Interviewer: The target is ATP synthase subunit delta from Fusobacterium nucleatum subsp. nucleatum.

Target sequence: MIKSQVGRRYSKAIFEIAEEKKQVKEIYEMLNSAMVLYRTDKEFKHFILNPLIDNEQKKSVLNEIFGKDNSENLNILLYILDKGRMNCIKYIVAEYLKIYYRKNRILDVKATFTKELTDEQKKKLIDKLSQKTGKEINLEIKIDKDILGGGIIKIGDKIIDGSIRRELDNWRKS

Starting minibinder: MSVKEYFIKVTVRELSEKYGYKEEDVKRLIKKHGFDADDFAFKVENGKVDDLSGEDKELVQEVRKNYLNQ

Computed backbone of the complex, before any changes:
Amino acid sequence: MIKSQVGRRYSKAIFEIAEEKKQVKEIYEMLNSAMVLYRTDKEFKHFILNPLIDNEQKKSVLNEIFGKDNSENLNILLYILDKGRMNCIKYIVAEYLKIYYRKNRILDVKATFTKELTDEQKKKLIDKLSQKTGKEINLEIKIDKDILGGGIIKIGDKIIDGSIRRELDNWRKS
Amino acid sequence: MSVKEYFIKVTVRELSEKYGYKEEDVKRLIKKHGFDADDFAFKVENGKVDDLSGEDKELVQEVRKNYLNQ
């Protein structure tokens, strides 16, 4: 559906802005407040959707409502307005929240090994990583026969500490 | 960086990652054809590139074909 595609695209871009500004919660609250207002205030909705009203007038109203508490982030709402996508606000908020939950509940782990893991070994690794981190694990495995030792596990740009590495070495020997 | 620039950045990256475009090619296509970044992404994702011709249409078609053959 077109509105759901807008929601997915916009939420990804807005979430990246929010991560770089370290304001994921604040931007969610602004977007959610705009969505609630759009859905519950018929005068606001009709004002935003009215094509005869100049966009500068619509921006002025958005600034009056959201600008005090959201001065650094208001331009996100103004961009949505400029693109004519305010009618998609509920899809944008829903998809933003899905991204938030996915990132806070799933940890992406990239692991490189000298040989392929069995399904049982992979499950044990996922379980150990999940136990250590308290998150669901999305494991990506790569084979590189030239690495030193039994494996390398990365989260982002960091290598996981030696307690997990020691367990991996034990599995390699067994 | 402006909001618009973030939207372009994310769109360029997603098309590069999903279909294997070079990011500079996506930026060039958006700029040359006057596309809005999100409108171009929707067209590429749905295979609706009727506005393109010549080399640019061939590039989009070739990149999508290579992706689908993986």

Designer: Every structure and binding outcome here comes from computation, not measurement.

Interviewer: The first step changes the binder's K to F at position 4 and K to H at position 9. What happens?

Designer: Predicted affinity decreases sharply. In helix 1 of the starting design, K4 rests against target Y79 and K9 forms a salt bridge with target E16. A mostly neutral histidine could weaken that pairing, but the variant has no reliable pose to inspect. The starting design remains the parent, the best so far, on which the next step builds.

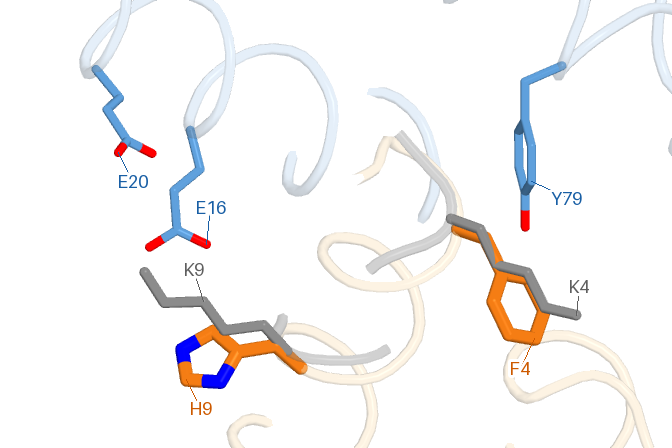
K to F at position 4 and K to H at position 9, with old side chains gray, new ones orange, and target E16, E20 and Y79 blue. Each close-up shows one of several predicted models, with close polar atoms joined by dashes; the discussion ignores those that don't recur across predictions.

Interviewer: What about K to S at position 4, V to W at position 10 and D to Q at position 39?

Designer: They are predicted to impair binding, and the pose is uncertain. Binder V10 sits against target K12 and A13, where tryptophan may be too bulky. Glutamine also lacks the charge that pairs binder D39 with target R85.

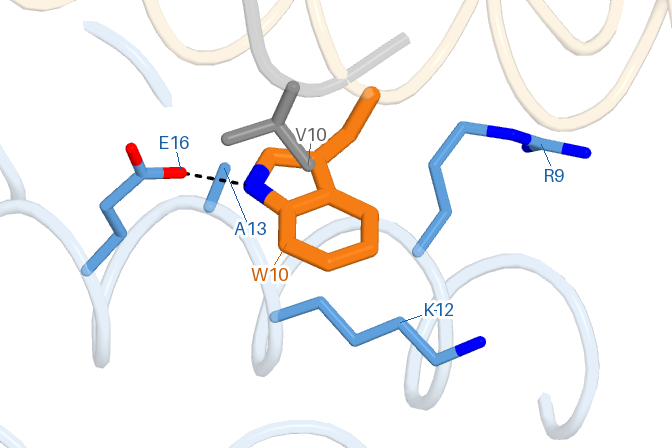
V to W at position 10, with target R9, K12, A13 and E16.

Interviewer: And K to D at position 4, Y to K at position 6 and D to F at position 38?

Designer: This is expected to be a much weaker binder. In the parent, Y6 hydrogen-bonds to target E20, while D38 hydrogen-bonds to target Y10 and pairs with target K83 and R85. Without a dependable new pose, I cannot say which substitution hurts.

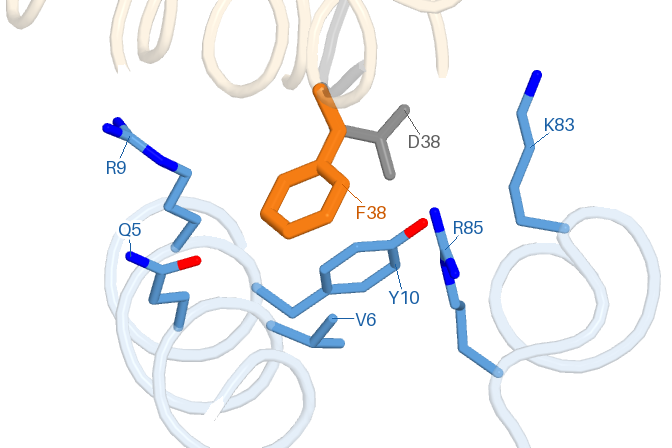
D to F at position 38, with target Y10, K83 and R85.

Interviewer: Next is K to E at position 4, L to I at position 29 and K to Y at position 48.

Designer: That set is predicted to diminish binding. Binder E4 lies against target Y79 as the lysine does, and positions 29 and 48 make no lasting target contact in either form. Binder D38 loses its salt bridge to target K83, which may contribute.

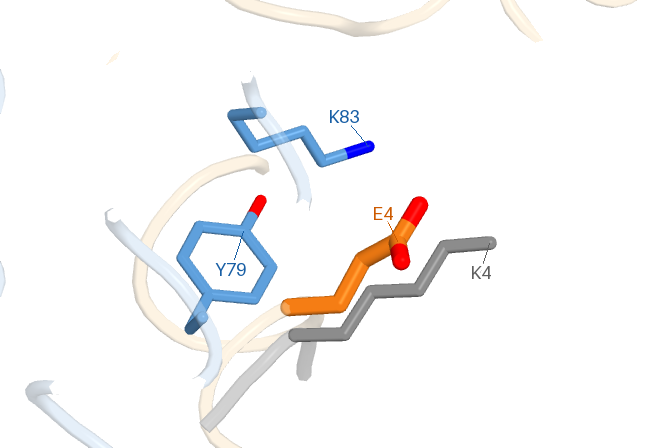
K to E at position 4, with target Y79 and K83.

Interviewer: How about K to E at position 4, F to Y at position 42 and E to D at position 45?

Designer: Predicted affinity increases slightly, making this the parent. Binder E4 now adds a hydrogen bond to target Y79 and a salt bridge to target K83, which may offset losses in helix 3. There, Y42 only grazes target Q5, whereas F42 covers target Q5, V6 and R9. The shorter binder D45 pairs with target R9 but no longer R8, and binder D38 loses its bonds to target Y10 and K83.

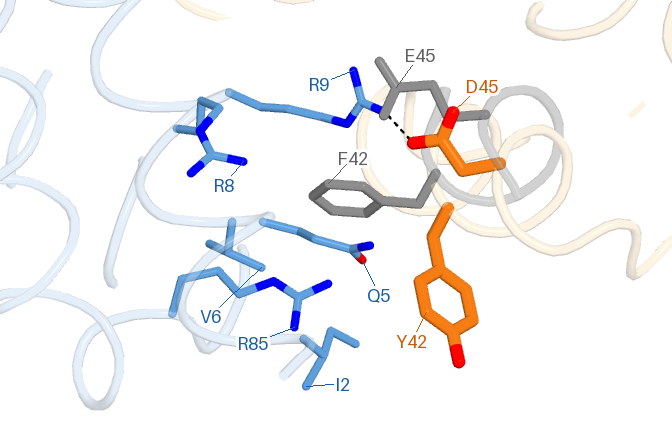
F to Y at position 42 and E to D at position 45, with target Q5, V6, R8 and R9.

Interviewer: What follows from D to F at position 38 and V to F at position 49?

Designer: The pair is predicted to improve binding, and both carry forward. Binder position 38 gives up its salt bridge to target R85, but the ring nestles among target I2, Q5, V6, R9, Y10 and R85. Nonpolar side chains and the carbon stems of arginines suit an aromatic group. Binder F49, in a loop, has no persistent contact, so F38 is the likelier contributor, though it is not tested alone.

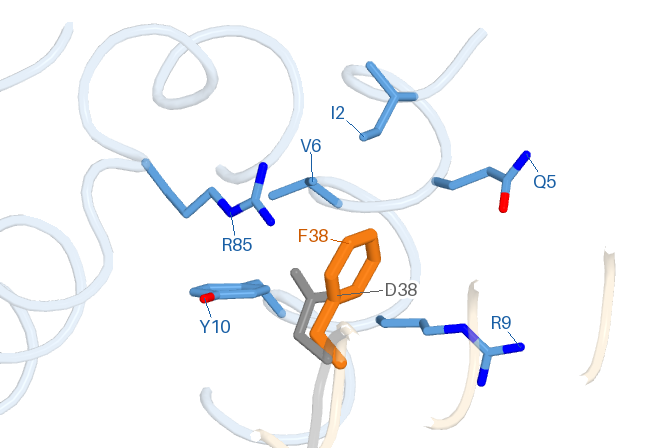
D to F at position 38, with target I2, Q5, V6, R9, Y10 and R85.

Interviewer: Now V to M at position 3, Y to N at position 6 and K to N at position 9?

Designer: They are predicted to be very damaging, with no trustworthy pose. The parent's V3 fits against target I17, N75, I76 and Y79, where methionine may be too long. The asparagines remove both the ring covering target E16, I17 and E20 and a positive charge facing E16.

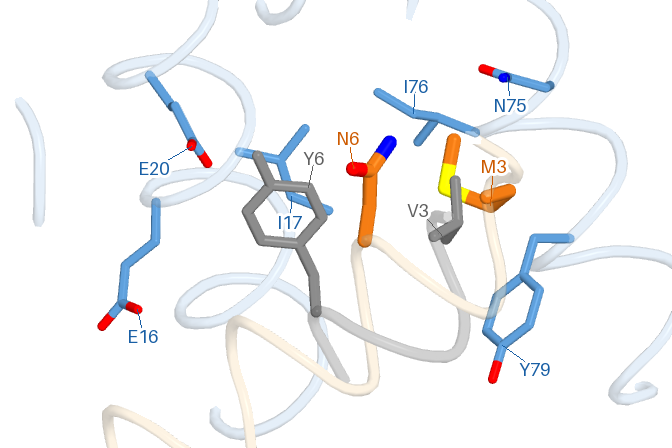
V to M at position 3 and Y to N at position 6, with target I17, E20, I76 and Y79.

Interviewer: And V to I at position 3 with Y to K at position 6?

Designer: Predicted affinity decreases. Binder I3 keeps valine's neighbours. Binder K6 forms salt bridges with target E16 and E20, yet binder K9 loses its own to E16, and binder V10 parts from target K12 and E16. The new charge pairs apparently do not make up for the ring and the disturbed neighbours.

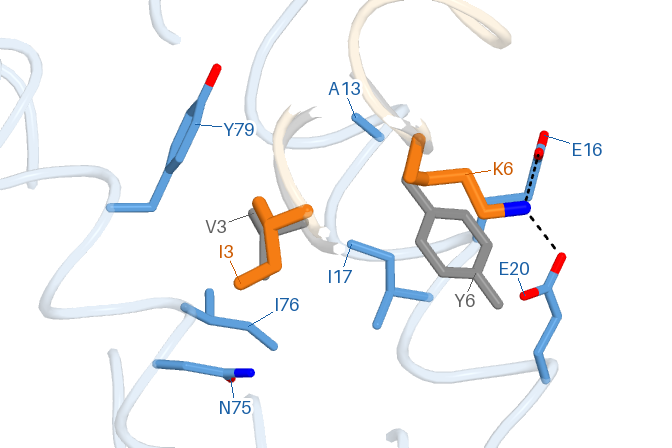
V to I at position 3 and Y to K at position 6, with target E16, I17, E20 and Y79.

Interviewer: What of V to I at position 3, V to I at position 10 and F to D at position 38?

Designer: Together they are predicted to impair binding severely. Binder D38 pairs with target R9 and R85 but does not reach target I2, Q5 or V6. Binder I10 holds target A13 while losing K12 and E16, and binder F7 loses target I14. Thinner packing along both helices is a plausible cause.

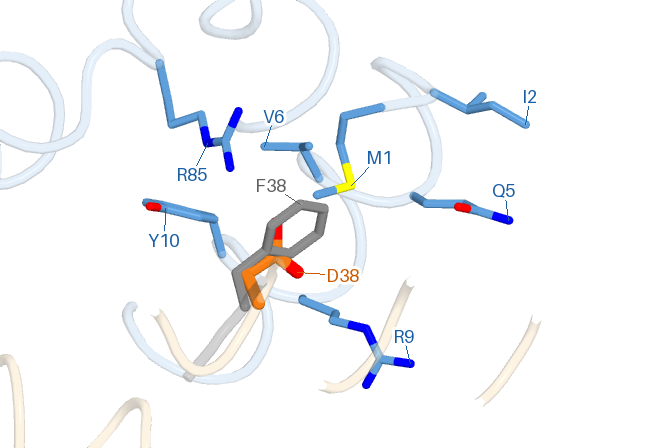
F to D at position 38, with target I2, V6, R9, Y10 and R85.

Interviewer: The next step is V to A at position 12 and D to E at position 50.

Designer: It is predicted to boost binding and becomes the parent. Neither binder position, 12 in helix 1 or 50 in a loop, steadily touches the target before or after. The contacts do not explain this gain.

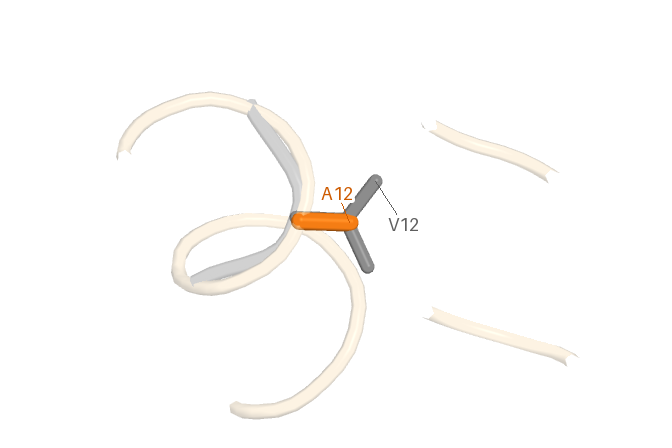
V to A at position 12, with no target residue near enough to draw.

Interviewer: Then F to A at position 38, D to E at position 45 and Q to K at position 61?

Designer: Predicted affinity decreases greatly, and the binder cannot be placed with confidence. Alanine probably leaves empty much of the patch around target V6 and Y10 that binder F38 fills. The parent's D45 pairs with target R9, while its Q61, in helix 4, has no regular target partner.

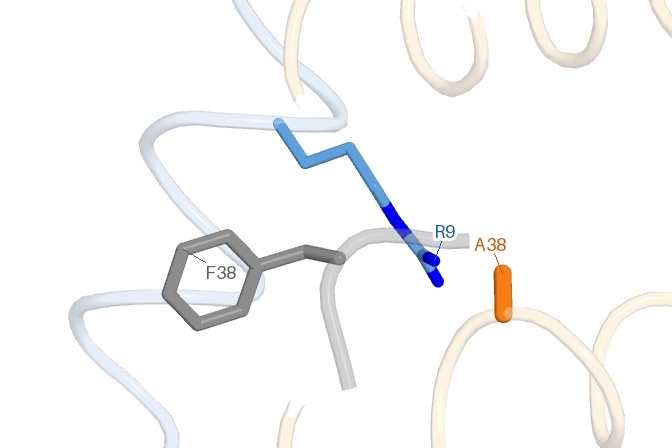
F to A at position 38, with the old binder overlaid on the new pose and target R9 drawn.

Interviewer: How do Y to K at position 6, F to V at position 7 and A to Q at position 41 fare?

Designer: The result is expected to be a far weaker binder. The parent's F7 lies among target Y10, A13, I14 and Y79, a hydrophobic surface that valine may not span. The neighbouring ring goes too, and a larger residue replaces the alanine beside target R9. The pose is too doubtful to separate these effects.

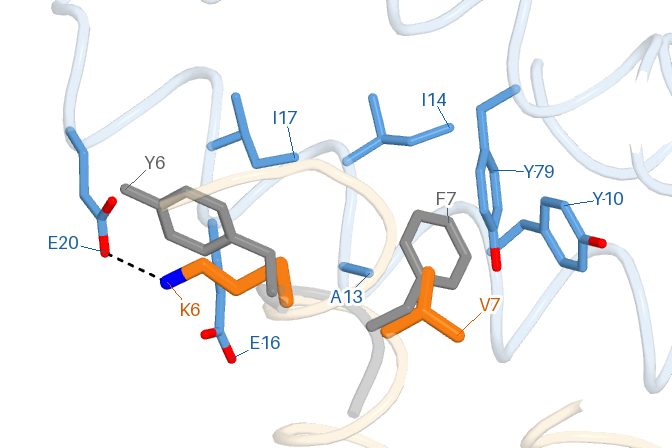
Y to K at position 6 and F to V at position 7, with target Y10, I14, E20 and Y79.

Interviewer: Suppose we take E to F at position 4, Y to F at position 6 and Y to F at position 42.

Designer: That is predicted to diminish binding greatly, leaving no clear pose. Phenylalanine cannot reproduce binder E4's polar bonds to target Y79 and K83, or binder Y6's hydrogen bond to target E20. Those losses may matter, although binder Y42, against target I2 and Q5, changes as well.

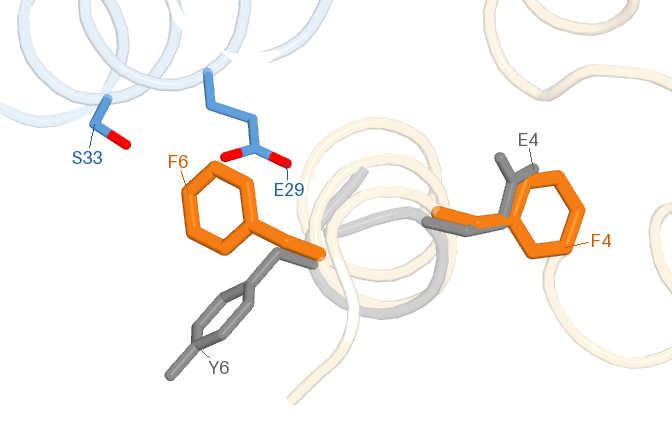
Y to F at position 6 and E to F at position 4, with the old binder overlaid on the new pose and target E29 and S33 drawn.

Interviewer: And Y to L at position 6, F to I at position 7 and Y to H at position 42?

Designer: These are predicted to be highly damaging. Leucine and isoleucine are hydrophobic, but may not match the broad rings lying over target A13, I14 and I17. Histidine also alters the contact with target I2 and Q5. With no settled pose, this remains inference.

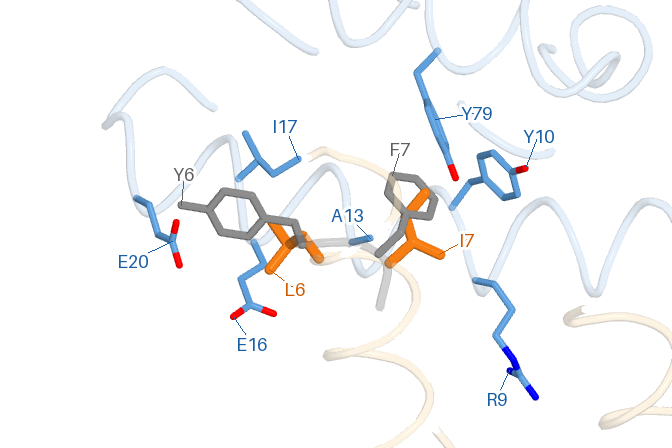
F to I at position 7 and Y to L at position 6, with target Y10, A13, I17 and Y79.

Interviewer: What about R to Y at position 13 and A to Q at position 41?

Designer: Predicted affinity decreases steeply. Binder Q41 gains a hydrogen bond to target R9, but binder Y13 offers nothing in place of arginine's salt bridge to target E16. Binder F38 also loses target I2 and Y10, perhaps because the larger glutamine nudges helix 3.

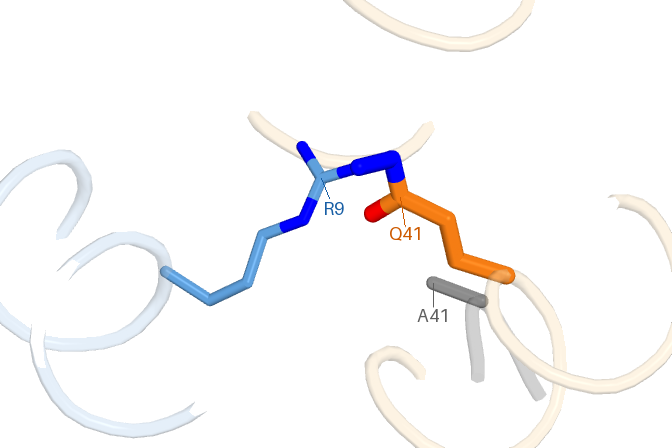
A to Q at position 41, with target R9.

Interviewer: What happens with just F to A at position 38 and D to E at position 45?

Designer: They are predicted to impair binding heavily even with position 61 unchanged, and the pose is again unreliable. Glutamate at binder position 45 pairs with target R9 in the starting design, so I suspect the missing ring more.

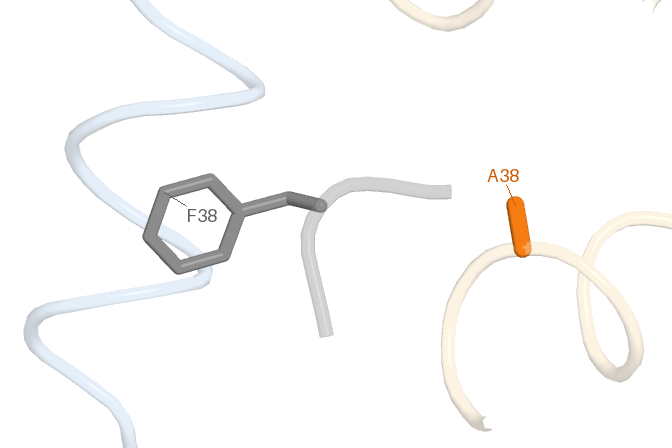
F to A at position 38, with the old binder overlaid on the new pose and no target residue close enough to show.

Interviewer: And F to D at position 38 with Y to F at position 42?

Designer: A much weaker binder is expected. Binder D38 pairs with target R9 and R85 but, of the ring's packing partners, keeps only target Y10. Binder position 42 shifts from target I2 and Q5 to M1 and V6, and binder D39 loses target R85. Salt bridges again seem a poor exchange for broad packing.

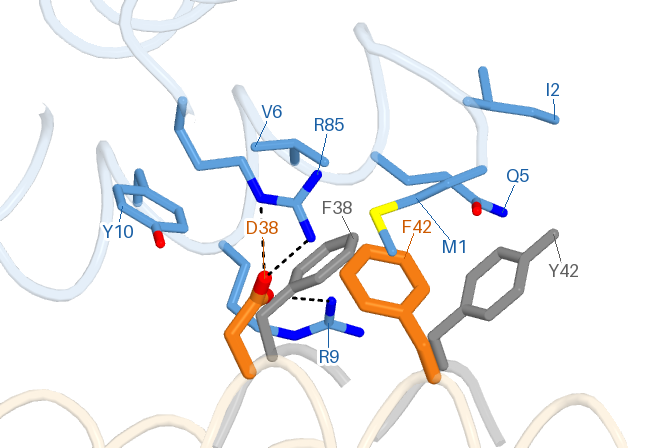
F to D at position 38 and Y to F at position 42, with target M1, V6, R9, Y10 and R85.

Interviewer: How about V to H at position 10 and D to Y at position 45?

Designer: The substitutions are predicted to be strongly damaging. Histidine may crowd binder V10's site against target K12, A13 and E16, and tyrosine removes the charge facing target R9. No convincing pose is available to check either idea.

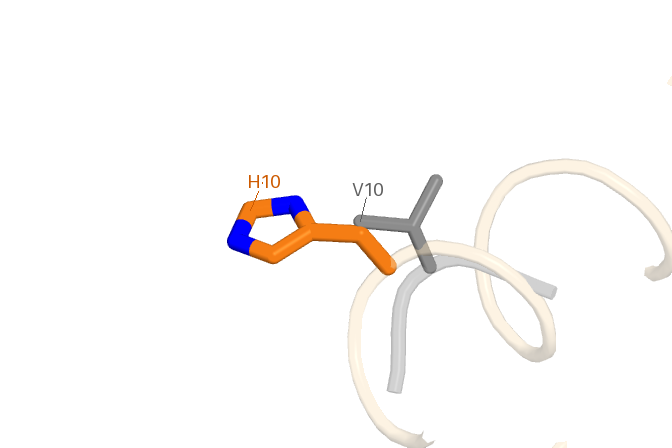
V to H at position 10, with the old binder overlaid on the new pose and no target residue in drawing range.

Interviewer: Which design comes out best overall?

Designer: The parent from the tenth step, which differs from the start by E4, A12, F38, Y42, D45, F49 and E50. It is expected to be a far stronger binder than the starting design, with moderate confidence in its modelled interface.

Final sequence: MSVEEYFIKVTARELSEKYGYKEEDVKRLIKKHGFDAFDFAYKVDNGKFEDLSGEDKELVQEVRKNYLNQ

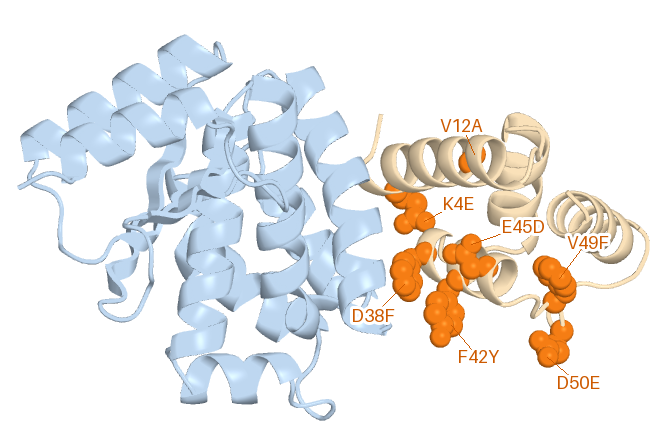
The final complex, with the target pale blue, the binder pale orange and side chains that differ from the start as orange spheres.

Interviewer: So what does this target want from a binder?

Designer: The predictions favor aromatic packing from helices 1 and 3, though every step combines substitutions, so individual roles are inferred. Binder F38 fills the patch around target V6, R9 and Y10, binder F7 covers target A13, I14 and Y79, and binder Y6 lies on target I17 while bonding to E20. Compact residues accompany them at binder V3, V10 and A41, and binder Y42 meets target I2 and Q5.

Around that core, the predictions favor complementary charges: binder K9 and R13 toward target E16, binder E14 and D45 toward target R9, and binder E4, D36 and D39 toward target K83 or R85. They argue against enlarging binder positions 10 and 41, removing those charges, or trading the rings at 6, 7 and 38 for small, aliphatic or charged side chains, even when a new salt bridge appears.